# Fitting an antibody Fv to a DUF6922 protein

The starting design was an antibody Fv with both its heavy chain (HC) and light chain (LC) set against the target, a DUF6922 domain-containing protein from Bacteroidota. Every structure and outcome here was computed, and none was tested experimentally.

Target sequence: MKANITVNDFSKHLFWDVDLDRFDLQKHKVQLIHKVLEYGKIEDWNLIKACYGMETIKEVCLNLRSLDPVALSFVATLFKIDKKEFRYYRHKQSVQNYWNS

Starting design: VH: QVQLVQSGAEVKKPGASVKVSCKAFGYTFTDYAIHWVRQAPGQGLEWVGWIRPSKGKTNYAQKFQGRVTMTRDTSISTAYMELSRLRSDDTAVYYCARRDYDKPENDIWGQGTMVTVSS VL: DIQMTQSPSSVSASVGDRVTIACRASESVPTSLNWYQQRPGKAPQLLIQAAINLGSGVPSRFSGSGSGTDFTLTINSLQPEDFATYYCQQNIGPPVTFGGGTKLEIK

Predicted structure:
Amino acid sequence: MKANITVNDFSKHLFWDVDLDRFDLQKHKVQLIHKVLEYGKIEDWNLIKACYGMETIKEVCLNLRSLDPVALSFVATLFKIDKKEFRYYRHKQSVQNYWNS
Amino acid sequence: QVQLVQSGAEVKKPGASVKVSCKAFGYTFTDYAIHWVRQAPGQGLEWVGWIRPSKGKTNYAQKFQGRVTMTRDTSISTAYMELSRLRSDDTAVYYCARRDYDKPENDIWGQGTMVTVSS
Amino acid sequence: DIQMTQSPSSVSASVGDRVTIACRASESVPTSLNWYQQRPGKAPQLLIQAAINLGSGVPSRFSGSGSGTDFTLTINSLQPEDFATYYCQQNIGPPVTFGGGTKLEIK
């Protein structure tokens, strides 16, 4: 893990609604990974890889409550995991099945 | 518990200014941004801007740039929105809100402040 | 600025009906889309967060779907308390923008 990465190294648009004085990279890693996956730049992706490592990113992605289909396809392909293993996919199917019955 | 309480209704003439207050209760005021949203009678919701209370940093919708000023007093956990050079189309209910799209329990709105601008 | 277009602008429905409200963003907002319910004379209340996640205390008859530019809010088995105005809202970046609203009226 790179010890010198700070919130200021990331693209500013990721934090338009966040108080940077209160943002902690470890405490808020789920939120940051989610933002980077959905609307980060390639540079931001490289930063979360360096900051958290691929295993941590994988675990976070598997447990996200919502994720854009494009981002989902990216991480599923990257980690070689069936989309059905993702929490968001199962939740989406469960809600859909409930209302279609 | 957690709530935002706004100042009372205001009646103003065109060209005047109005300052609406929003007092926070039940949470650490400096931890969250305060958003301001207005709603003209019979109309939809329009974002005015936000303030981050810790250092007072602001972001205003372009439509209001130059007429709106958002401030806060952290000693009394209160945010303020001042709108100057009022026009009749500024007549609206003005809401303050603490919003957190990741945690729905953190989406808290004030009761609204009616500002009426009339001759 | 990201424009949010809601349809229909109003709908007349009966208790027990299923109602679907559409929201379209002028550019992609992945899952950064909320739904608000506003009863007359009240502040808006969060209904759906991040396109699909029910807000705290929101009945399961409400559901959201969509991602990117096209989103829907569905109310199954409409109840008397559901007659209100519904707004979609993107928060991927400033300025925050809302749809024009959909007024749900009793038939």
């Amino acid at each position: 893990m790179k010890a010198n990465i700070t919130v200021n190294d990331f693209s500013k648009h990721l934090f338009w609604d966040v108080d940077l004085d209160r943002f902690d990279l470890q405490k808020h890693k789920v939120q940051l990974i989610h933002k980077v996956l959905e609307y980060g730049k390639i540079e931001d992706w490289n930063l979360i890889k360096a900051c958290y490592g691929m295993e941590t990113i994988k675990e976070v992605c598997l447990n996200l409550r919502s994720l854009d289909p494009v981002a989902l396809s990216f991480v599923a392909t990257l980690f070689k995991i069936d989309k059905k293993e993702f929490r968001y996919y199962r939740h989406k199917q469960s809600v859909q099945n409930y209302w279609n019955s | 518990q957690v709530q935002l309480v706004q100042s009372g209704a205001e009646v103003k003439k065109p060209g005047a200014s109005v300052k609406v207050s929003c007092k926070a209760f039940g949470y650490t005021f400096t931890d969250y941004a305060i958003h301001w949203v207005r709603q003209a009678p019979g109309q939809g919701l329009e974002w005015v801007g936000w303030i981050r209370p810790s250092k007072g940093k602001t972001n205003y919708a372009q439509k209001f740039q130059g007429r709106v000023t958002m401030t806060r007093d952290t000693s009394i956990s209160t945010a303020y929105m001042e709108l100057s050079r009022l026009r009749s189309d500024d007549t609206a209910v003005y809401y303050c809100a603490r919003r957190d799209y990741d945690k729905p329990e953190n989406d808290i709105w004030g009761q609204g402040t009616m500002v009426t601008v009339s001759s | 600025d990201i424009q949010m277009t809601q349809s229909p602008s109003s709908v007349s429905a009966s208790v027990g009906d299923r109602v679907t409200i559409a929201c379209r963003a002028s550019e992609s907002v992945p899952t950064s889309l909320n739904w608000y319910q506003q009863r007359p004379g009240k502040a808006p209340q969060l209904l759906i967060q991040a396109a699909i996640n029910l807000g705290s205390g929101v009945p399961s008859r409400f559901s959201g779907s969509g991602s990117g530019t096209d989103f829907t809010l569905t109310i199954n088995s409409l109840q008397p308390e559901d007659f209100a105005t519904y707004y979609c809202q993107q928060n991927i970046g400033p300025p925050v923008t809302f749809g024009g609203g959909t007024k749900l009226e009793i038939k």

Binder residues carry an HC or LC label, and numbering runs sequentially along each chain, not by an antibody scheme.

The chains met around target W16, with HC H35, HC W50, LC P94 and LC V96 lying against it and the backbones of LC N91 and LC I92 hydrogen-bonding to it. On one side, the HC loops reached target D19, D21, R22, Q31 and K35. On the other, the LC touched target E38, Y39, the stretch from S66 to P69, Y88 and W99. Each step was made from, and compared with, the working design, meaning the best variant up to that point.

## The HC loops and the LC flank

Step 1 combined HC D31L and LC P94D. The aspartate, in CDR-H1, had formed a salt bridge with target R22, and the proline, in CDR-L3, had rested against target W16. The pair seemed to hurt predicted binding severely and was dropped. No reliable pose emerged. Losing a salt bridge and placing a charge beside a tryptophan could both have been costly, but this step could not separate them.

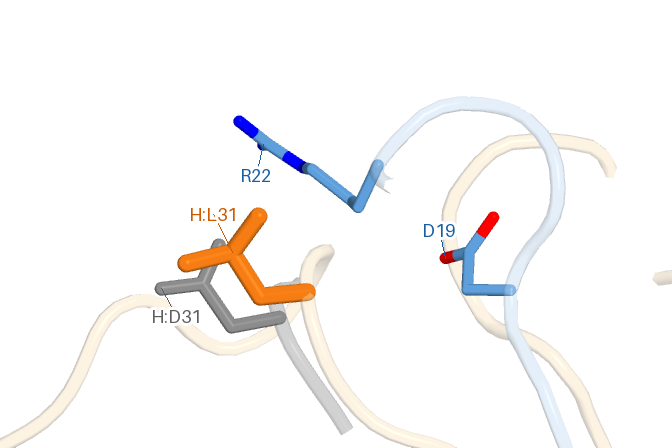
HC D31L near target D19 and R22, overlaid on the earlier pose, with the old side chain gray, the new one orange and target residues blue. These views use one predicted model apiece and draw its polar contacts as dashes; the text counts only contacts that most of the models share.

Step 2 paired HC S54R in CDR-H2 with HC Y101F in CDR-H3. The serine had hydrogen-bonded to target D19, and the tyrosine had leaned on target K35. As a result of these replacements, predicted affinity rose, and both entered the working design. The arginine made a salt bridge to target D19 but also lay against the like-charged R22. The phenylalanine settled among target V18, F23 and H28, a largely nonpolar patch that plausibly suited a ring without a hydroxyl. HC D31 and HC D102 also gained contacts with target R22. Neither replacement could yet take the credit.

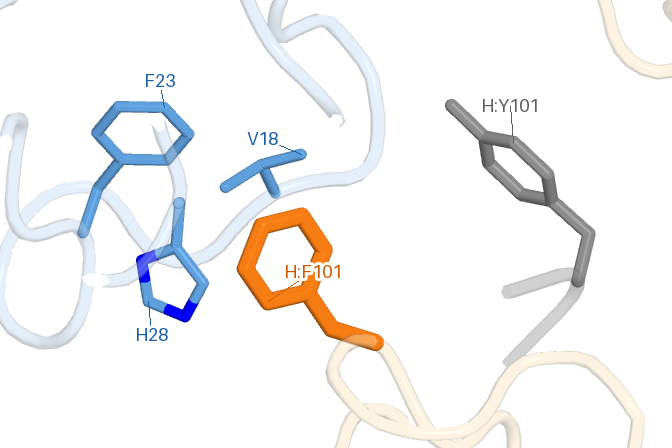
HC Y101F with target V18, F23 and H28, the earlier binder overlaid on the new pose.

Step 3 tried LC N53W in CDR-L2, where the asparagine had only grazed target R65 and S66. With tryptophan introduced, binding was predicted to weaken, so the asparagine stayed. The indole lay against target R65, but framework residue LC S67 lost its hold on target D68 and P69. Making room for the large ring may have shifted this edge of the interface.

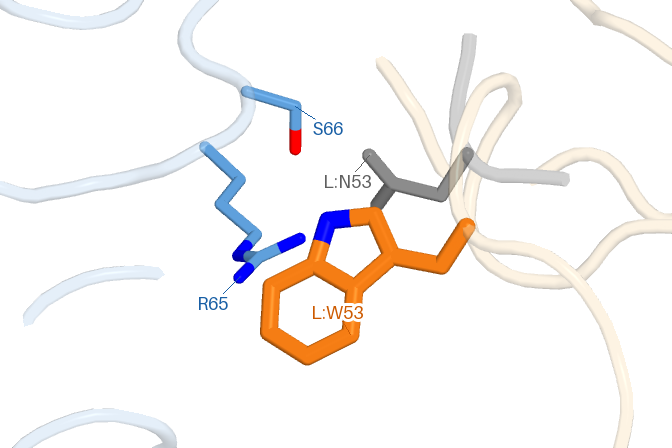
LC N53W beside target R65 and S66.

Step 4 made HC F101H, exchanging the ring that sat against target V18, F23 and H28. Given histidine, the variant was expected to bind less well than the working design and was set aside. The new ring merely brushed target D17 and K35, and neighboring HC D102 lost its bonds to target R22 and H28. The smaller, more polar imidazole probably could not anchor the loop on the nonpolar patch.

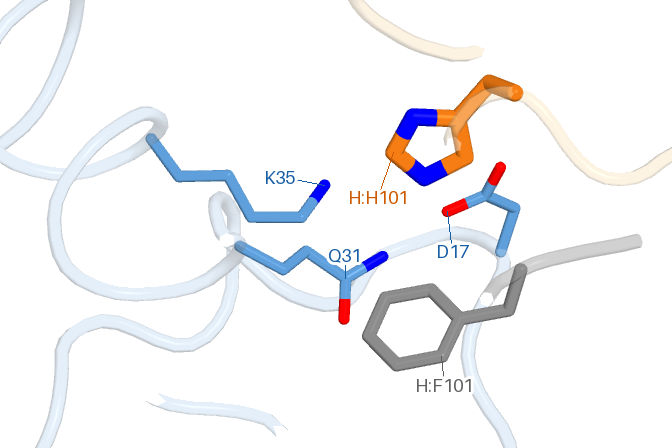
HC F101H with target D17, Q31 and K35, the earlier binder overlaid on the new pose.

Step 5 introduced LC P94I at the proline touching target W16. The change seemed to do great harm to modelled binding, and proline was retained. Isoleucine still touched target W16, so the contacts did not explain the loss. Proline restricts its own backbone, and that restraint may have helped to shape CDR-L3.

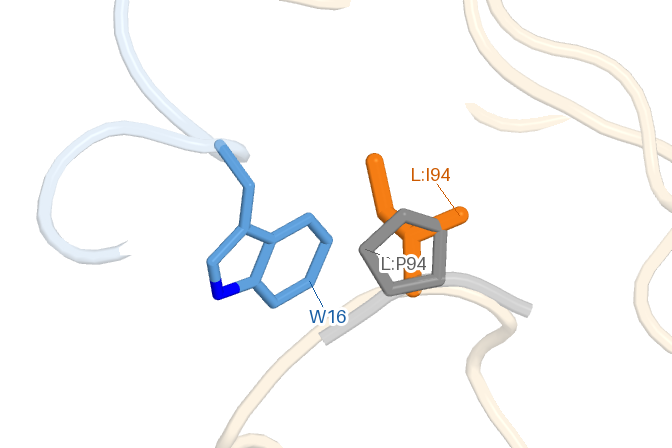
LC P94I next to target W16.

Step 6, HC R54S, restored serine in place of the arginine that paired with target D19 and lay against R22. Predicted affinity was essentially neither gained nor lost, and the working design kept arginine. Serine hydrogen-bonded to target D19 again, while HC D102 lost its salt bridge to target R22. Because this variant differed from the start only by HC Y101F, it pointed to the phenylalanine as the main source of the gain in step 2.

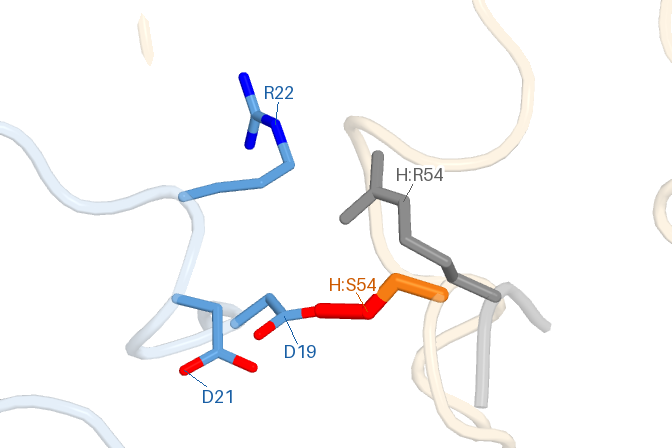
HC R54S among target D19, D21 and R22.

## CDR-H3 and CDR-L3

Step 7 made HC D102E. The aspartate had formed salt bridges with target R22 and K27 and a hydrogen bond with H28. With glutamate in place, binding was predicted to improve, and the replacement was carried forward. Glutamate preserved those bonds and also rested against target H28, while HC F101 gained contact with target R22. The extra methylene probably let the same charge reach its partners with a closer fit.

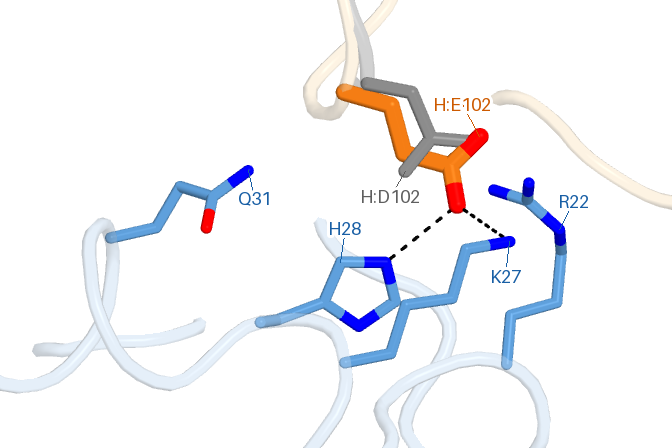
HC D102E with target R22, K27, H28 and Q31.

Step 8 combined HC F101I and LC I92D. The phenylalanine had contacted target V18, R22, F23 and H28, while the LC isoleucine had lain against target Y39 and bonded to W16 through its backbone. Given both replacements, binding was expected to fall far short of the working design, and neither was kept. The variant could not be placed on the target with confidence. Removing an aromatic face or charging a nonpolar contact might each have been responsible.

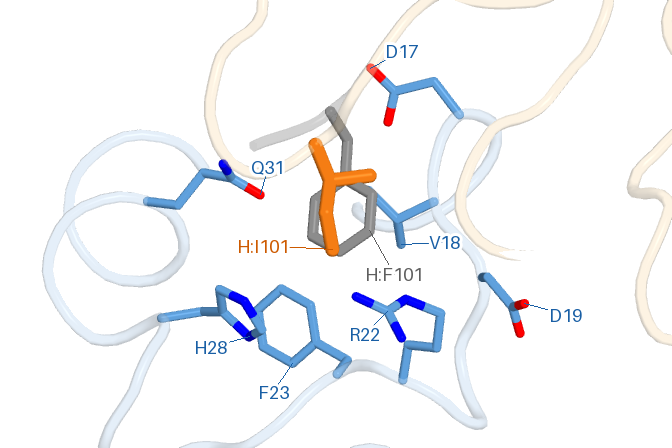
HC F101I with target D17, V18, D19, R22, F23, H28 and Q31.

Step 9 returned to the proline against target W16 with LC P94N. The change appeared to hurt predicted binding and was discarded. Asparagine still touched target W16, and HC W47 joined it, but the backbone hydrogen bond from LC N91 disappeared, as did the salt bridge between HC R54 and target D19. Since both a polar and a nonpolar substitute had fared worse, proline's effect on loop shape was a likelier explanation than hydrophobicity alone.

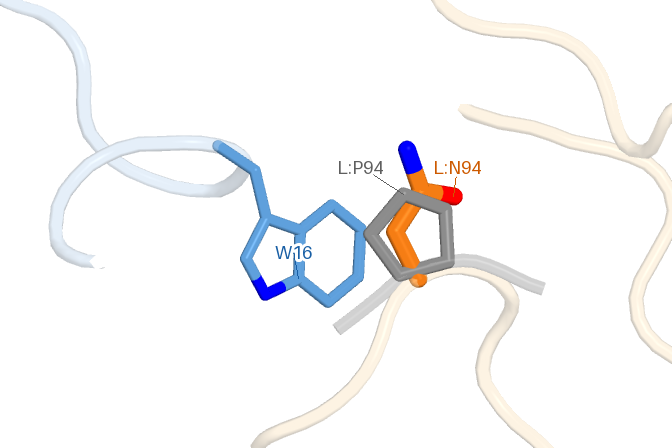
LC P94N next to target W16.

## CDR-H1, CDR-L2 and the target's basic patch

Step 10 reversed a charge with HC D31R. The aspartate had engaged target R22 through a salt bridge, a backbone hydrogen bond and close packing. Computed affinity came out about level, and the aspartate stayed. Arginine still lay against target R22, although its charge was now close to both R22 and K27. Meanwhile HC R54 moved clear of the charge on target R22 and paired with D21, which may have offset the repulsion.

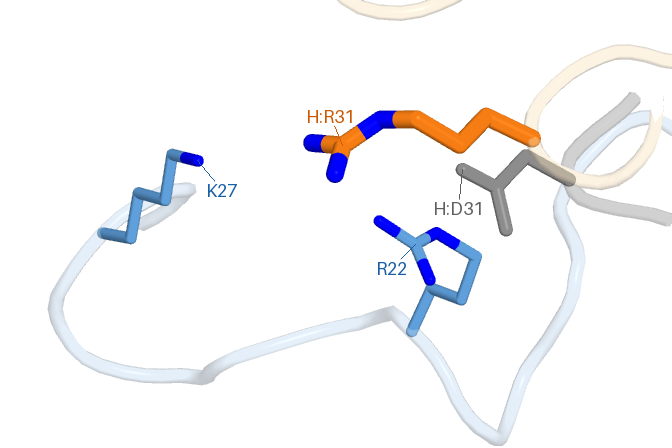
HC D31R near target R22 and K27.

Step 11 tried LC I52Y in CDR-L2, where isoleucine had touched target S66 and Y88. With tyrosine introduced, binding was predicted to stay about the same, so the working design was unchanged. Tyrosine met the same residues, while HC R52 lost its packing against target V18. The site apparently had room for a ring but offered no net reward for one.

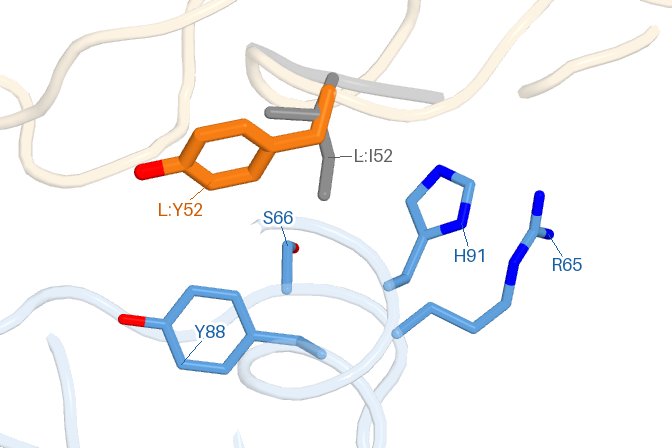
LC I52Y with target R65, S66, Y88 and H91.

Step 12 joined HC A33K in CDR-H1 with HC E102D. The alanine had made no consistent contact, and the glutamate had engaged target R22, K27 and H28. This variant was expected to trail the working design in binding and was not adopted. Lysine hydrogen-bonded to the backbone of target W16 and touched D17, but HC W50 lost contact with W16 and HC D31 lost its salt bridge. Aspartate kept the polar bonds without the packing on target H28. Undoing step 7 could have accounted for the decline, leaving the lysine's own effect uncertain.

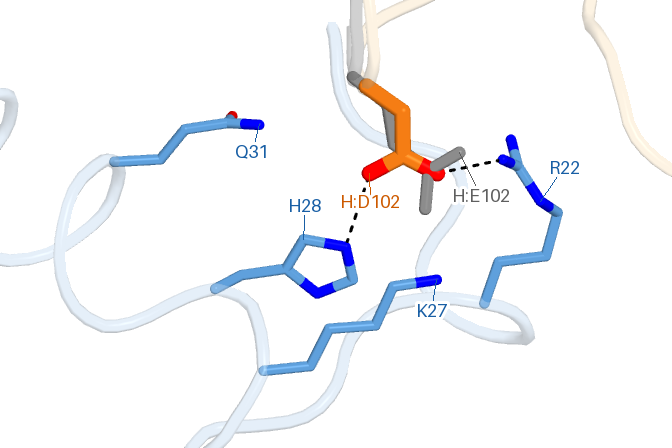
HC E102D with target R22, K27, H28 and Q31.

Step 13, HC E102S, removed the acid that bridged to target R22 and K27 and lay against H28. As a result, predicted affinity fell, and glutamate was retained. Serine still hydrogen-bonded to target H28, and its backbone bonded to Q31, but the salt bridges were gone. Neutral hydrogen bonds seemed a poor substitute for charge and reach on this basic patch.

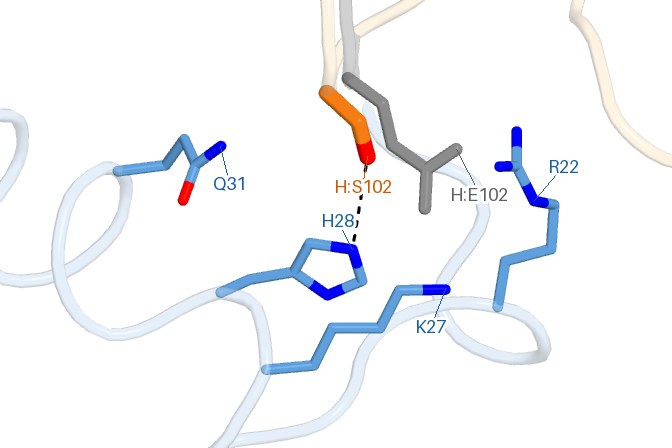
HC E102S with target R22, K27, H28 and Q31.

## Around target W16 and E38

Step 14 made LC G93P in CDR-L3, at a glycine that had scarcely touched target W16. The change seemed to damage modelled binding badly and was rejected. Proline made just as little contact. LC V29 and LC P30 gained contacts with target Y39, but hydrogen bonds were lost from LC N91 to target W16 and from LC S67 to target D68. Glycine probably allowed a backbone conformation that proline could not adopt.

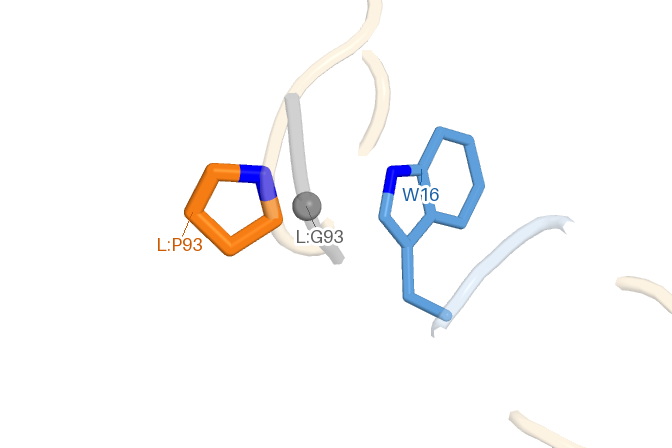
LC G93P near target W16.

Step 15 introduced LC T31G in CDR-L1. Threonine had hydrogen-bonded to target E38 through both side chain and backbone, and nestled against E38, L67 and D68. With glycine there, binding was predicted to weaken sharply, so threonine stayed. Only the backbone bond survived, and LC S67 again lost its bond to target D68. The threonine's hydroxyl and methyl groups had likely helped to seat this flank.

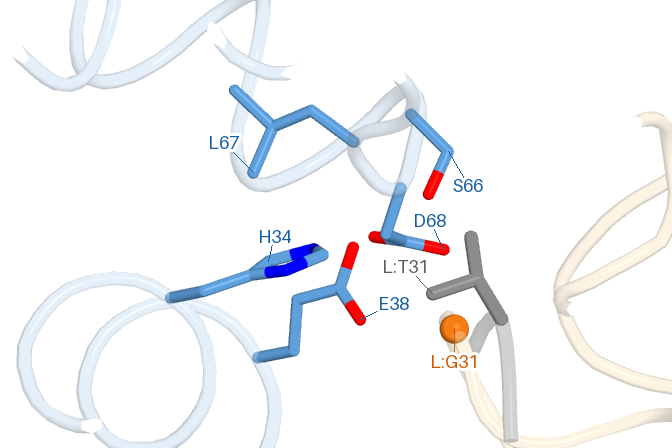
LC T31G with target H34, E38, S66, L67 and D68.

Step 16 made HC W50K in CDR-H2, where tryptophan had lain against target W16 and D17. Given lysine, the variant was expected to surpass the working design in binding, and it took that design's place. Lysine still touched target W16 and added a hydrogen bond to its backbone. HC R54 gained a salt bridge to target D21, and HC F101 gained contact with target D19 and a backbone bond to Q31. A slimmer chain ending in a hydrogen-bond donor may have let the HC loops settle closer to this acidic stretch.

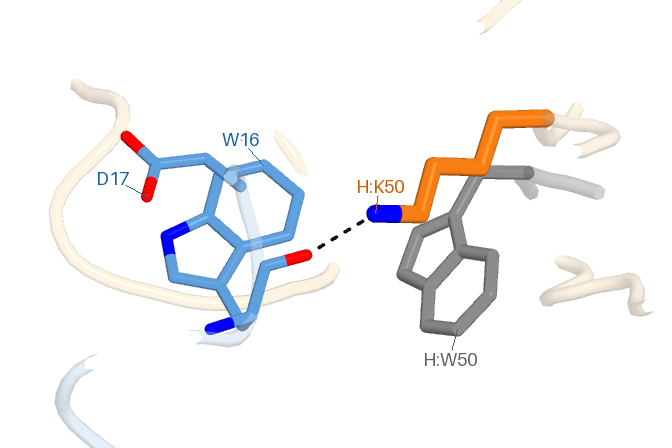
HC W50K beside target W16 and D17.

## The whole interface

The best design overall came from step 16 and carried HC W50K, HC S54R, HC Y101F and HC D102E, with the LC unchanged. Its interface was modelled with confidence, and it was predicted to bind far better than the start.

Final design: VH: QVQLVQSGAEVKKPGASVKVSCKAFGYTFTDYAIHWVRQAPGQGLEWVGKIRPRKGKTNYAQKFQGRVTMTRDTSISTAYMELSRLRSDDTAVYYCARRDFEKPENDIWGQGTMVTVSS VL: DIQMTQSPSSVSASVGDRVTIACRASESVPTSLNWYQQRPGKAPQLLIQAAINLGSGVPSRFSGSGSGTDFTLTINSLQPEDFATYYCQQNIGPPVTFGGGTKLEIK

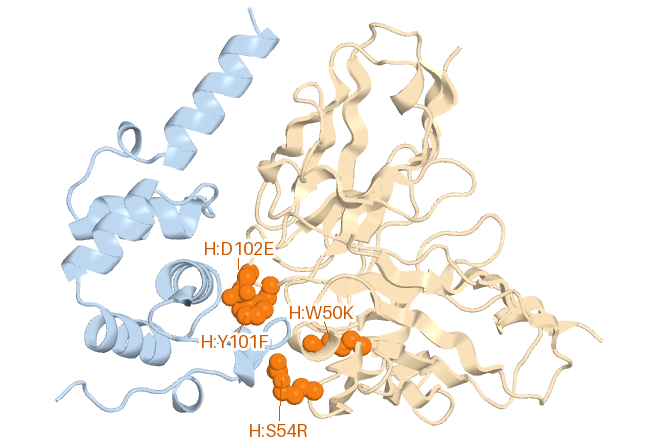
The final complex, with the target pale blue, the binder pale orange and side chains that differ from the start as orange spheres.

The predictions favored a binder that enclosed target W16 with both packing and hydrogen bonds. Lysine suited HC position 50 better than tryptophan, while CDR-L3 did best with LC G93 and LC P94, probably for their backbone geometry. In CDR-H3, they favored a nonpolar aromatic ring at HC position 101, against target V18, F23 and H28, and a long acidic side chain at HC position 102, facing target R22 and K27. On the other flank, they favored the small, hydroxyl-bearing LC T31 against target E38.

HC positions 31 and 54 and LC position 52 tolerated the single replacements tried there. The changes to avoid, by these predictions, were replacing the CDR-L3 glycine or proline, putting a polar ring at HC position 101, shortening or neutralizing HC E102, removing the side chain of LC T31, and adding a bulky ring at LC position 53.